Substitutions in a nanobody modelled against a Bacteroidota 2Fe-2S ferredoxin

The starting design was a 116-residue nanobody (VHH), modelled mainly against the C-terminal region of a 2Fe-2S ferredoxin from Bacteroidota.

Starting design: QVQLVESGGGLVQPRGSLRLSCAASGFTGSFFAMSWYRQAPGKEREMVSTIIFIRDRTNYSDSVKGRFTISRDNAKNTVYLHMNSLKPEDTAVYYCNARILFQNPWGQGTQVTVSS

Target: MRELHDTCPWVIMICEGSKCSRLQKDLRRTFKSELKERGLKREVELVEMECTSRCKQGPVIAIQPANLWLGEVRETNVPQIIDEMFREEPA

The two are predicted to dock like this:
Amino acid sequence: MRELHDTCPWVIMICEGSKCSRLQKDLRRTFKSELKERGLKREVELVEMECTSRCKQGPVIAIQPANLWLGEVRETNVPQIIDEMFREEPA
Amino acid sequence: QVQLVESGGGLVQPRGSLRLSCAASGFTGSFFAMSWYRQAPGKEREMVSTIIFIRDRTNYSDSVKGRFTISRDNAKNTVYLHMNSLKPEDTAVYYCNARILFQNPWGQGTQVTVSS
């Protein structure tokens, strides 16, 4: 096996459940657009993850390496999430 | 529930050195950032140093550049402030602050006194 080196420091895992597929695709598209607009495409890798049995709390994402799990995530939350991930000044 | 505990404060002579520690518990992942702040009597709380955990990017206020170093221990969820060439104006309560997305927990503070 071989270590890969061309990797992002952040990974956002977006839950892909069969009943939530439209919402998850819309959410993924919004994350991708916001990251592009901010010049952050090399800082965050977006990945799809299989259903985690949290569909009632969906849409679900996980932010790594923070090990943060968020439910009920909407497209309107995306700018704030990215702002907090990359904010260099304390609140 | 995340808790931050500072330690390592004390009384030190001018041009002395001190190491502060900030230990975090109740969190299993990586923080986005951790910072040291200080507040002297009658003054506003001010940022001293910040470390952004991804790629260990560090920032310092102008008043401490070249004298203070922030670092972390990945194995212990602990952040350090190495203070060298201490001056009486560094006398303050030093606070640790962490950023976990929308949460910004604070420690209780540790007193640093630099006497002449």
């Amino acid at each position: 096996m071989r270590e890969l080196h061309d990797t992002c420091p952040w990974v956002i895992m977006i839950c892909e459940g069969s009943k939530c597929s439209r919402l998850q695709k819309d959410l993924r598209r919004t994350f991708k657009s916001e990251l592009k607009e901010r010049g952050l495409k090399r800082e965050v890798e977006l990945v799809e993850m299989e259903c985690t049995s949290r569909c009632k709390q969906g849409p679900v994402i996980a932010i790594q390496p923070a090990n943060l799990w968020l439910g009920e995530v909407r497209e309107t939350n995306v700018p704030q999430i990215i702002d907090e991930m990359f904010r260099e000044e304390p609140a | 529930q995340v808790q931050l505990v500072e330690s390592g404060g004390g009384l030190v002579q001018p041009r002395g050195s001190l190491r502060l520690s900030c230990a975090a518990s109740g969190f299993t992942g990586s923080f986005f950032a951790m910072s040291w702040y200080r507040q002297a009597p009658g003054k506003e709380r001010e940022m001293v140093s910040t470390i952004i955990f991804i790629r260990d990017r560090t920032n310092y206020s102008d008043s401490v550049k070249g004298r203070f170093t922030i670092s972390r221990d990945n194995a212990k969820n602990t952040v350090y402030l190495h203070m060298n060439s201490l001056k009486p104006e560094d006398t303050a309560v030093y606070y640790c602050n962490a950023r976990i997305l929308f949460q910004n927990p604070w420690g209780q503070g540790t007193q640093v006194t630099v006497s002449s």

All structures and effects on binding came from a prediction model and are presumably reasonable estimates, not measurements. Residues are numbered sequentially along each chain, not by an antibody scheme.

In CDR1 of the binder, F32 lay against a largely hydrophobic target patch formed by W10, I63, A66, L68, E84 and M85. CDR2 reached target W10, E43 and E88. In CDR3, R99 hydrogen-bonded to the target backbone at the end of a helix, while L101 and F102 rested on that helix around I81 and E84. Each step was made from, and compared with, the best design so far, called the reference.

Step 1. S30N changed a CDR1 serine that shared a backbone hydrogen bond with target P65, and I54L changed a CDR2 residue lying on target W10. The variant was predicted to bind more weakly and was dropped. It could not be placed reliably, so its contacts offered no explanation.

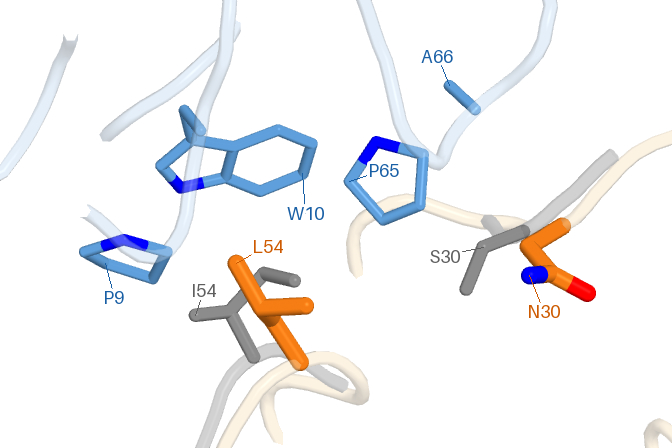
Binder I54L and S30N near target P9, W10, P65 and A66, with old side chains gray, new ones orange and target residues blue. Here and below, any dashes link polar atoms that lie close in one sampled model; the text counts only contacts that most of the models share.

Step 2. R55Y removed a CDR2 salt bridge to target E43, and R99W replaced the arginine bonded to the backbone of target E84 and R87. Predicted binding was greatly reduced, and the reference stood. No dependable pose emerged. Aromatic rings lack arginine's charge and its array of hydrogen-bond donors, a plausible handicap on this acidic surface.

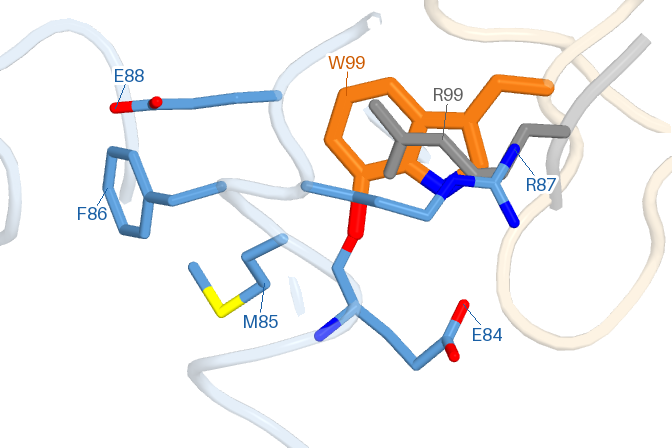
Binder R99W with target E84, M85, F86, R87 and E88.

Step 3. F31Y, at a CDR1 position without a steady target contact, was paired with I54L at the contact with target W10. The modelled interaction became much weaker, and neither substitution was kept. The binding geometry was uncertain. The recurrence of I54L suggested that leucine's shape fitted poorly there, although it was never tested alone.

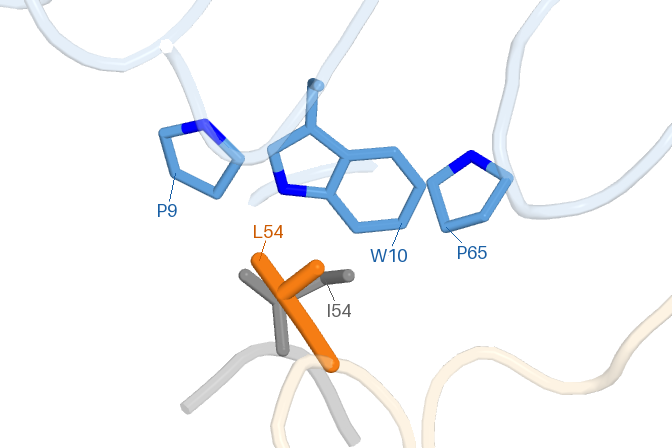
Binder I54L beside target P9, W10 and P65.

Step 4. G29M, I54Y, R99Q and L101R were introduced together. G29 in CDR1 had grazed the target's P65–N67 loop, I54 had met W10, R99 had held the backbone of E84 and R87, and L101 had covered L68, L70, I81 and E84. The modelled interface deteriorated sharply, and the set was discarded. No pose was trustworthy. Placing a charge on the hydrophobic surface beneath L101 was one of several possible causes.

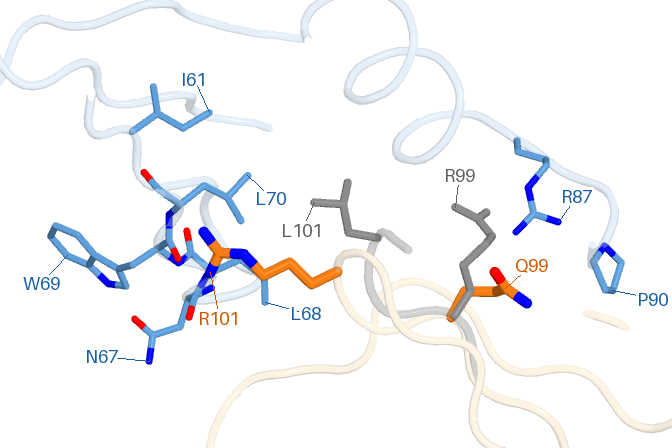
Binder L101R and R99Q, laid onto the earlier design's pose, with target residues including L68, L70 and R87.

Step 5. R55Y again replaced the partner of target E43, now alongside N97I at a CDR3 position with no consistent target contact. This pair was predicted to be very harmful and was not retained. The complex was poorly defined. Loss of positive charge may have mattered, as may an indirect effect of N97I on the shape of CDR3.

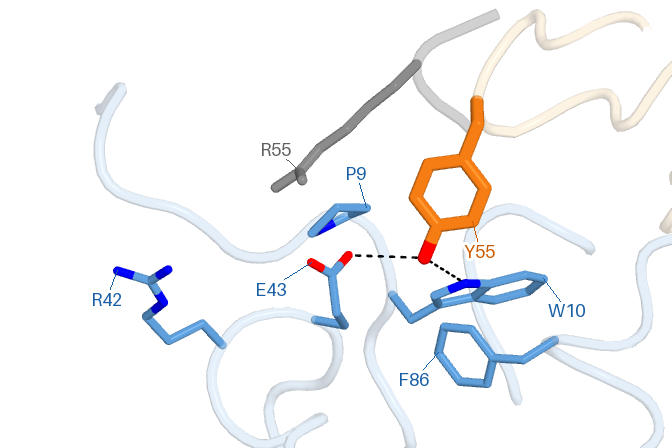
Binder R55Y with target P9, W10, R42, E43 and F86.

Step 6. S30T and I54P altered the residues touching target P65 and W10, respectively. Predicted binding improved, and the variant became the reference. T30 preserved the backbone hydrogen bond and packing with P65, while P54 lay against target P9 as well as W10. Proline's compact ring may have suited these cyclic side chains and stiffened CDR2, though its contribution was not separated from threonine's.

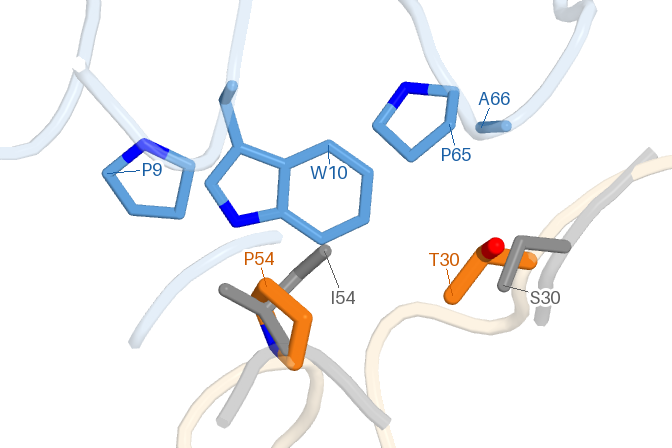
Binder I54P and S30T near target P9, W10, P65 and A66.

Step 7. T30L, I52A, R55M and R99Q were combined. On the target, T30 had engaged P65, I52 had touched E88, and R55 had met P9 and E43. R99 by now had a salt bridge to E89 besides its backbone bonds. The variant was predicted to bind far more weakly and was set aside. It had no reliable placement. Removing both arginines probably reduced attraction to the target's glutamates, but the packing changes could also have contributed.

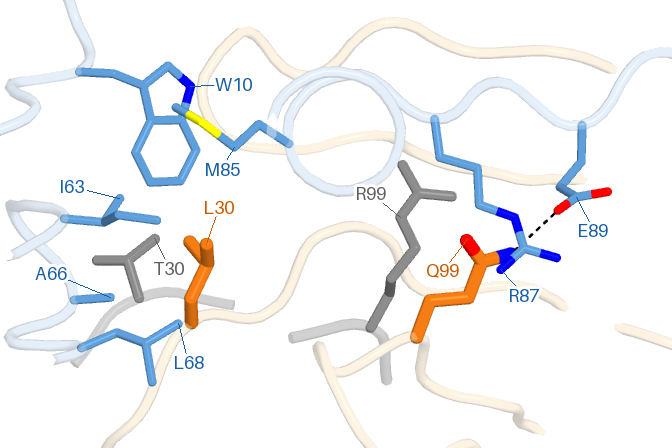
Binder R99Q and T30L with target residues including A66, L68, R87 and E89.

Step 8. T28L replaced a CDR1 threonine hydrogen-bonded to target N67, and R99P replaced the arginine engaging target E84, R87 and E89. The modelled interaction weakened, leaving the reference in place. L28 made no steady contact and P99 only brushed E84 and R87, while binder F27 and F32 gained packing on target A66. That packing apparently did not repay the lost polar bonds, which neither new side chain could form.

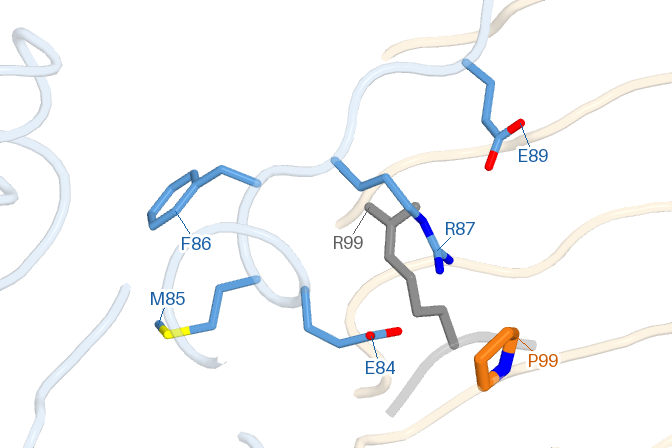
Binder R99P with target E84, M85, F86, R87 and E89.

Step 9. G29L enlarged the glycine skimming target P65, A66 and N67, and T50Y enlarged a CDR2 residue resting on target E89. Predicted binding was reduced, and both were dropped. Y50 still met E89, but L29 found no stable partner and the binder shifted. Its F31, F32 and F53 gained contacts with target P65, A66 and P9, respectively, whereas T28 and T30 lost their hydrogen bonds. The added bulk may have displaced CDR1.

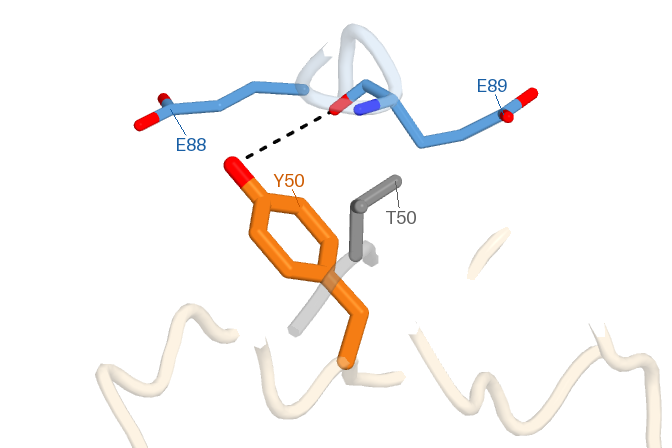
Binder T50Y beside target E88 and E89.

Step 10. R57K changed the CDR2 arginine paired with target E88, and R99Q changed the one contacting target E84, R87 and E89. The modelled interface deteriorated severely, so the reference was retained. No contacts could be assigned with confidence. Since lysine keeps a positive charge and glutamine does not, R99Q seemed the likelier cause.

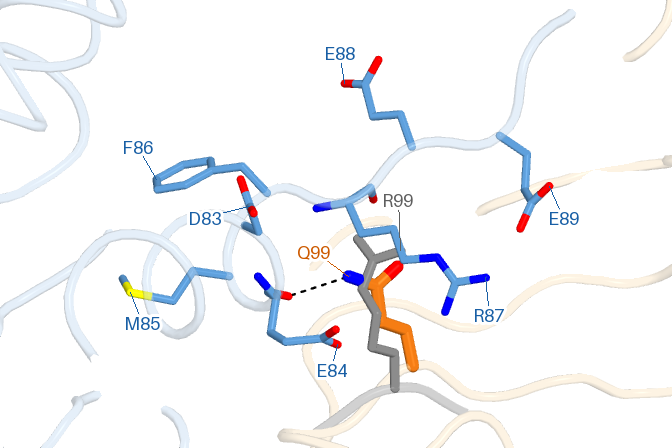
Binder R99Q with the target segment from D83 to E89.

Step 11. T30I, at the contact with target P65, was combined with I100G, at a CDR3 residue lightly touching target A66 and L68. Much weaker binding was predicted, and the pair was rejected. The model settled on no clear pose. Isoleucine lacks threonine's hydroxyl and glycine can loosen a loop, so either might have disturbed the fit.

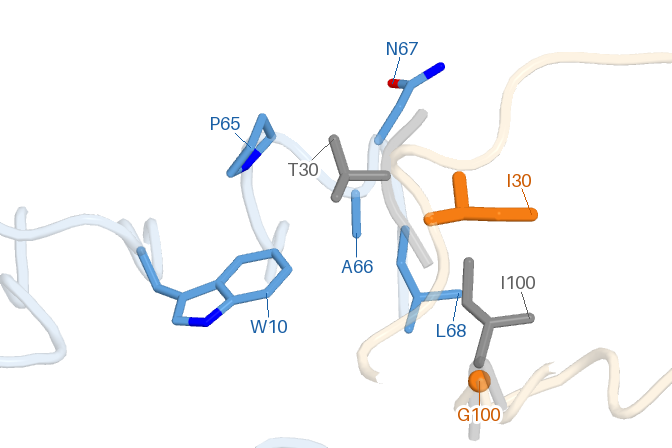
Binder T30I and I100G, laid onto the earlier design's pose, with target W10 and P65 to L68.

Step 12. R57K, at the salt bridge to target E88, was tried with F102L, whose phenylalanine lay on target L70 in the reference. This variant was predicted to bind more tightly and became the new reference. K57 kept the salt bridge and also packed against E88, while L102 made only glancing contact with L70. A large ring at position 102 thus appeared dispensable, and the tolerance of K57 pointed further to R99Q as the problem in step 10.

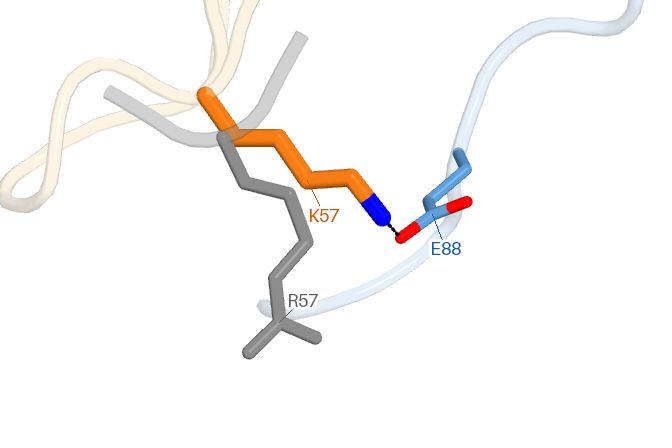
Binder R57K beside target E88.

Step 13. F53Y added a hydroxyl to a CDR2 ring just reaching target W10, and I100G removed a side chain now resting on target L68. Predicted binding fell steeply, and neither was carried forward. The pose was unresolved. A second loss involving I100G was consistent with excess flexibility in CDR3, without clearing F53Y.

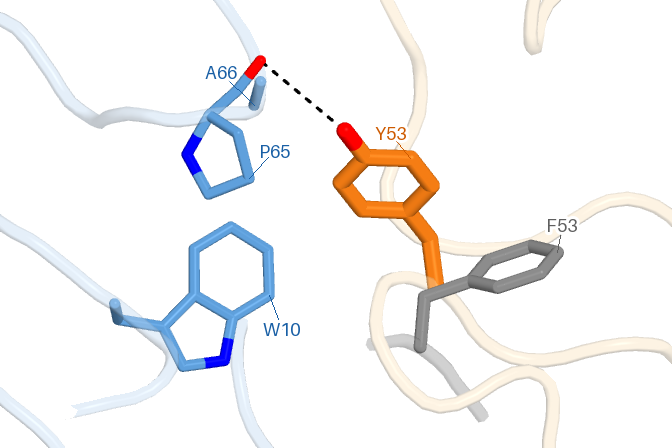
Binder F53Y with target W10, P65 and A66.

Step 14. I52R, F53L and D56G in CDR2 were combined with I100E. I52 had lain on target E88, F53 had grazed W10, D56 had lacked a steady partner, and I100 had rested on L68. The modelled interaction grew stronger, and all four entered the reference. R52 hydrogen-bonded to the backbone of target M85 and R87, and L53 fitted against W10, P65 and A66. G56 made no steady contact, and E100 only skimmed L68 and E84. Binder T30 moved its backbone bond and packing from target P65 to A66, and F32 exchanged I63 for A66. Arginine suits the free carbonyl groups typical of a helix end, so R52 and the closer packing of L53 were plausible sources of the gain, although neither was isolated.

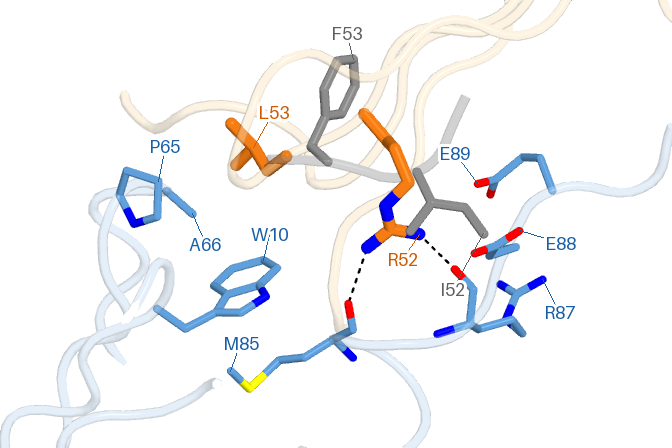
Binder I52R and F53L with target residues including W10, P65, A66, M85 and R87.

Step 15. E100W replaced a residue in marginal contact with target L68 and E84, and L101N replaced the leucine on target L70, I81 and E84. The combination was predicted to be highly harmful and was discarded. No credible pose was found. As in step 4, a polar residue at position 101 probably matched the hydrophobic surface poorly, though tryptophan's bulk may also have interfered.

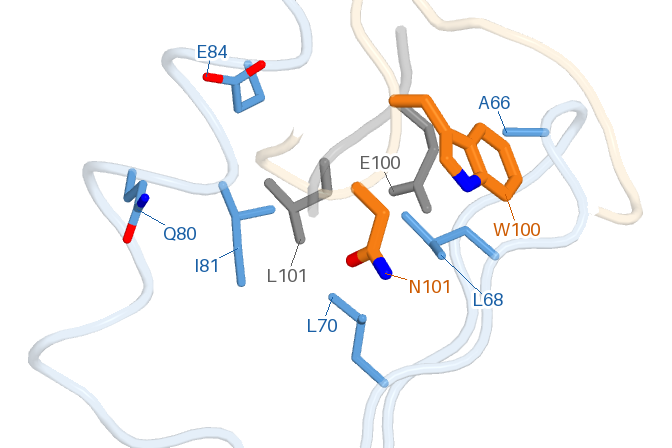
Binder L101N and E100W with target residues including L68, L70, I81 and E84.

Step 16. P54T changed the proline lying against target P9, W10 and P65, and E100D shortened the glutamate near target L68 and E84. The variant was predicted to bind much more weakly, and the reference stood. T54 touched only W10, and D100 had no steady contact. Binder L53 lost target W10 and P65, and binder A33 lost E89, although R55 regained its salt bridge to E43 and L102 settled on L70. Proline may therefore have been holding its neighbour L53 in place.

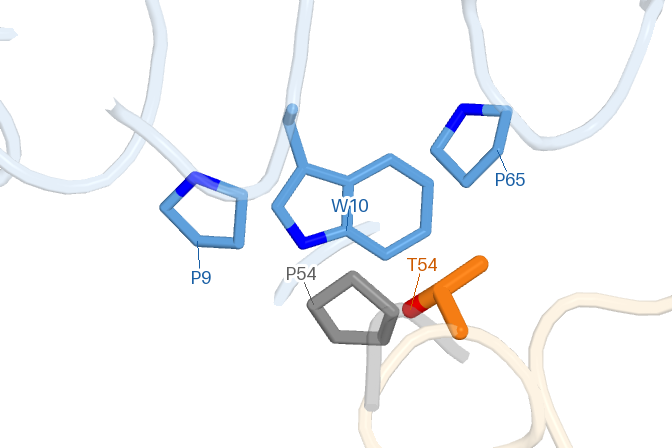
Binder P54T beside target P9, W10 and P65.

Step 17. F32E replaced the ring seated among target W10, A66, L68, E84 and M85, and R55M replaced an arginine touching target P9. Predicted binding was drastically reduced, and the pair was dropped. The binder could not be positioned with confidence. A carboxylate in a hydrophobic patch beside E84 would probably be costly, although R55M may have shared responsibility.

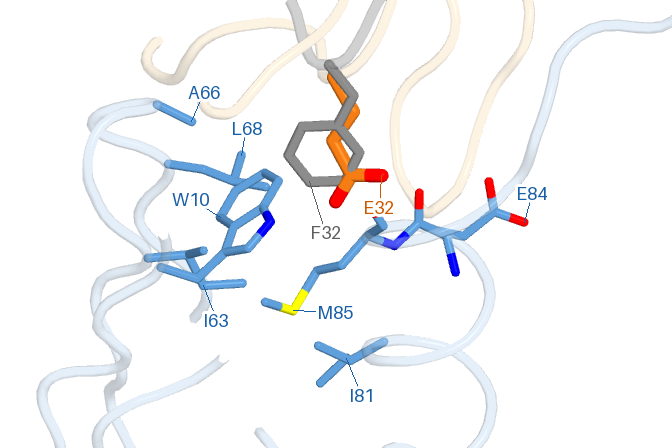
Binder F32E with target residues including W10, L68, E84 and M85.

The best design overall was the reference from step 14, carrying S30T, I52R, F53L, I54P, D56G, R57K, I100E and F102L. It was predicted to bind far more tightly than the starting design, and its interface was modelled with confidence.

Final design: QVQLVESGGGLVQPRGSLRLSCAASGFTGTFFAMSWYRQAPGKEREMVSTIRLPRGKTNYSDSVKGRFTISRDNAKNTVYLHMNSLKPEDTAVYYCNARELLQNPWGQGTQVTVSS

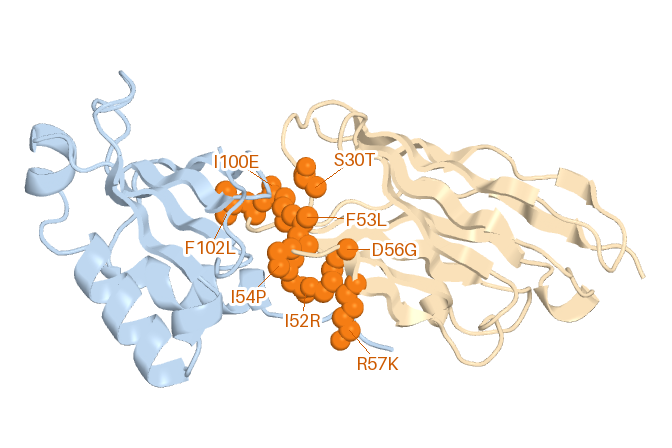
The final complex, with the target pale blue, the binder pale orange and side chains that differ from the start as orange spheres.

The predictions favored a hydrophobic centre bordered by positive side chains, though every preference was inferred from combined substitutions. The centre comprised aromatic F32 among target W10, L68 and M85, nonpolar L53 and rigid P54 around target W10 and P65, and aliphatic L101 on target L70 and I81. At the border, binder R52 and R99 donated hydrogen bonds to the backbone at the end of the target helix, with R99 also pairing with E84 and E89. A small hydroxyl-bearing residue was preferred at position 30, where the backbone bonded to the target's P65–A66 loop.

Lysine at binder position 57, glutamate at 100 and leucine at 102 were tolerated. The predictions disfavored variants that replaced R99 or R55, put charged or polar groups at 32 or 101, introduced glycine at 100, placed bulky residues at 29 or 30, or gave up the proline at 54.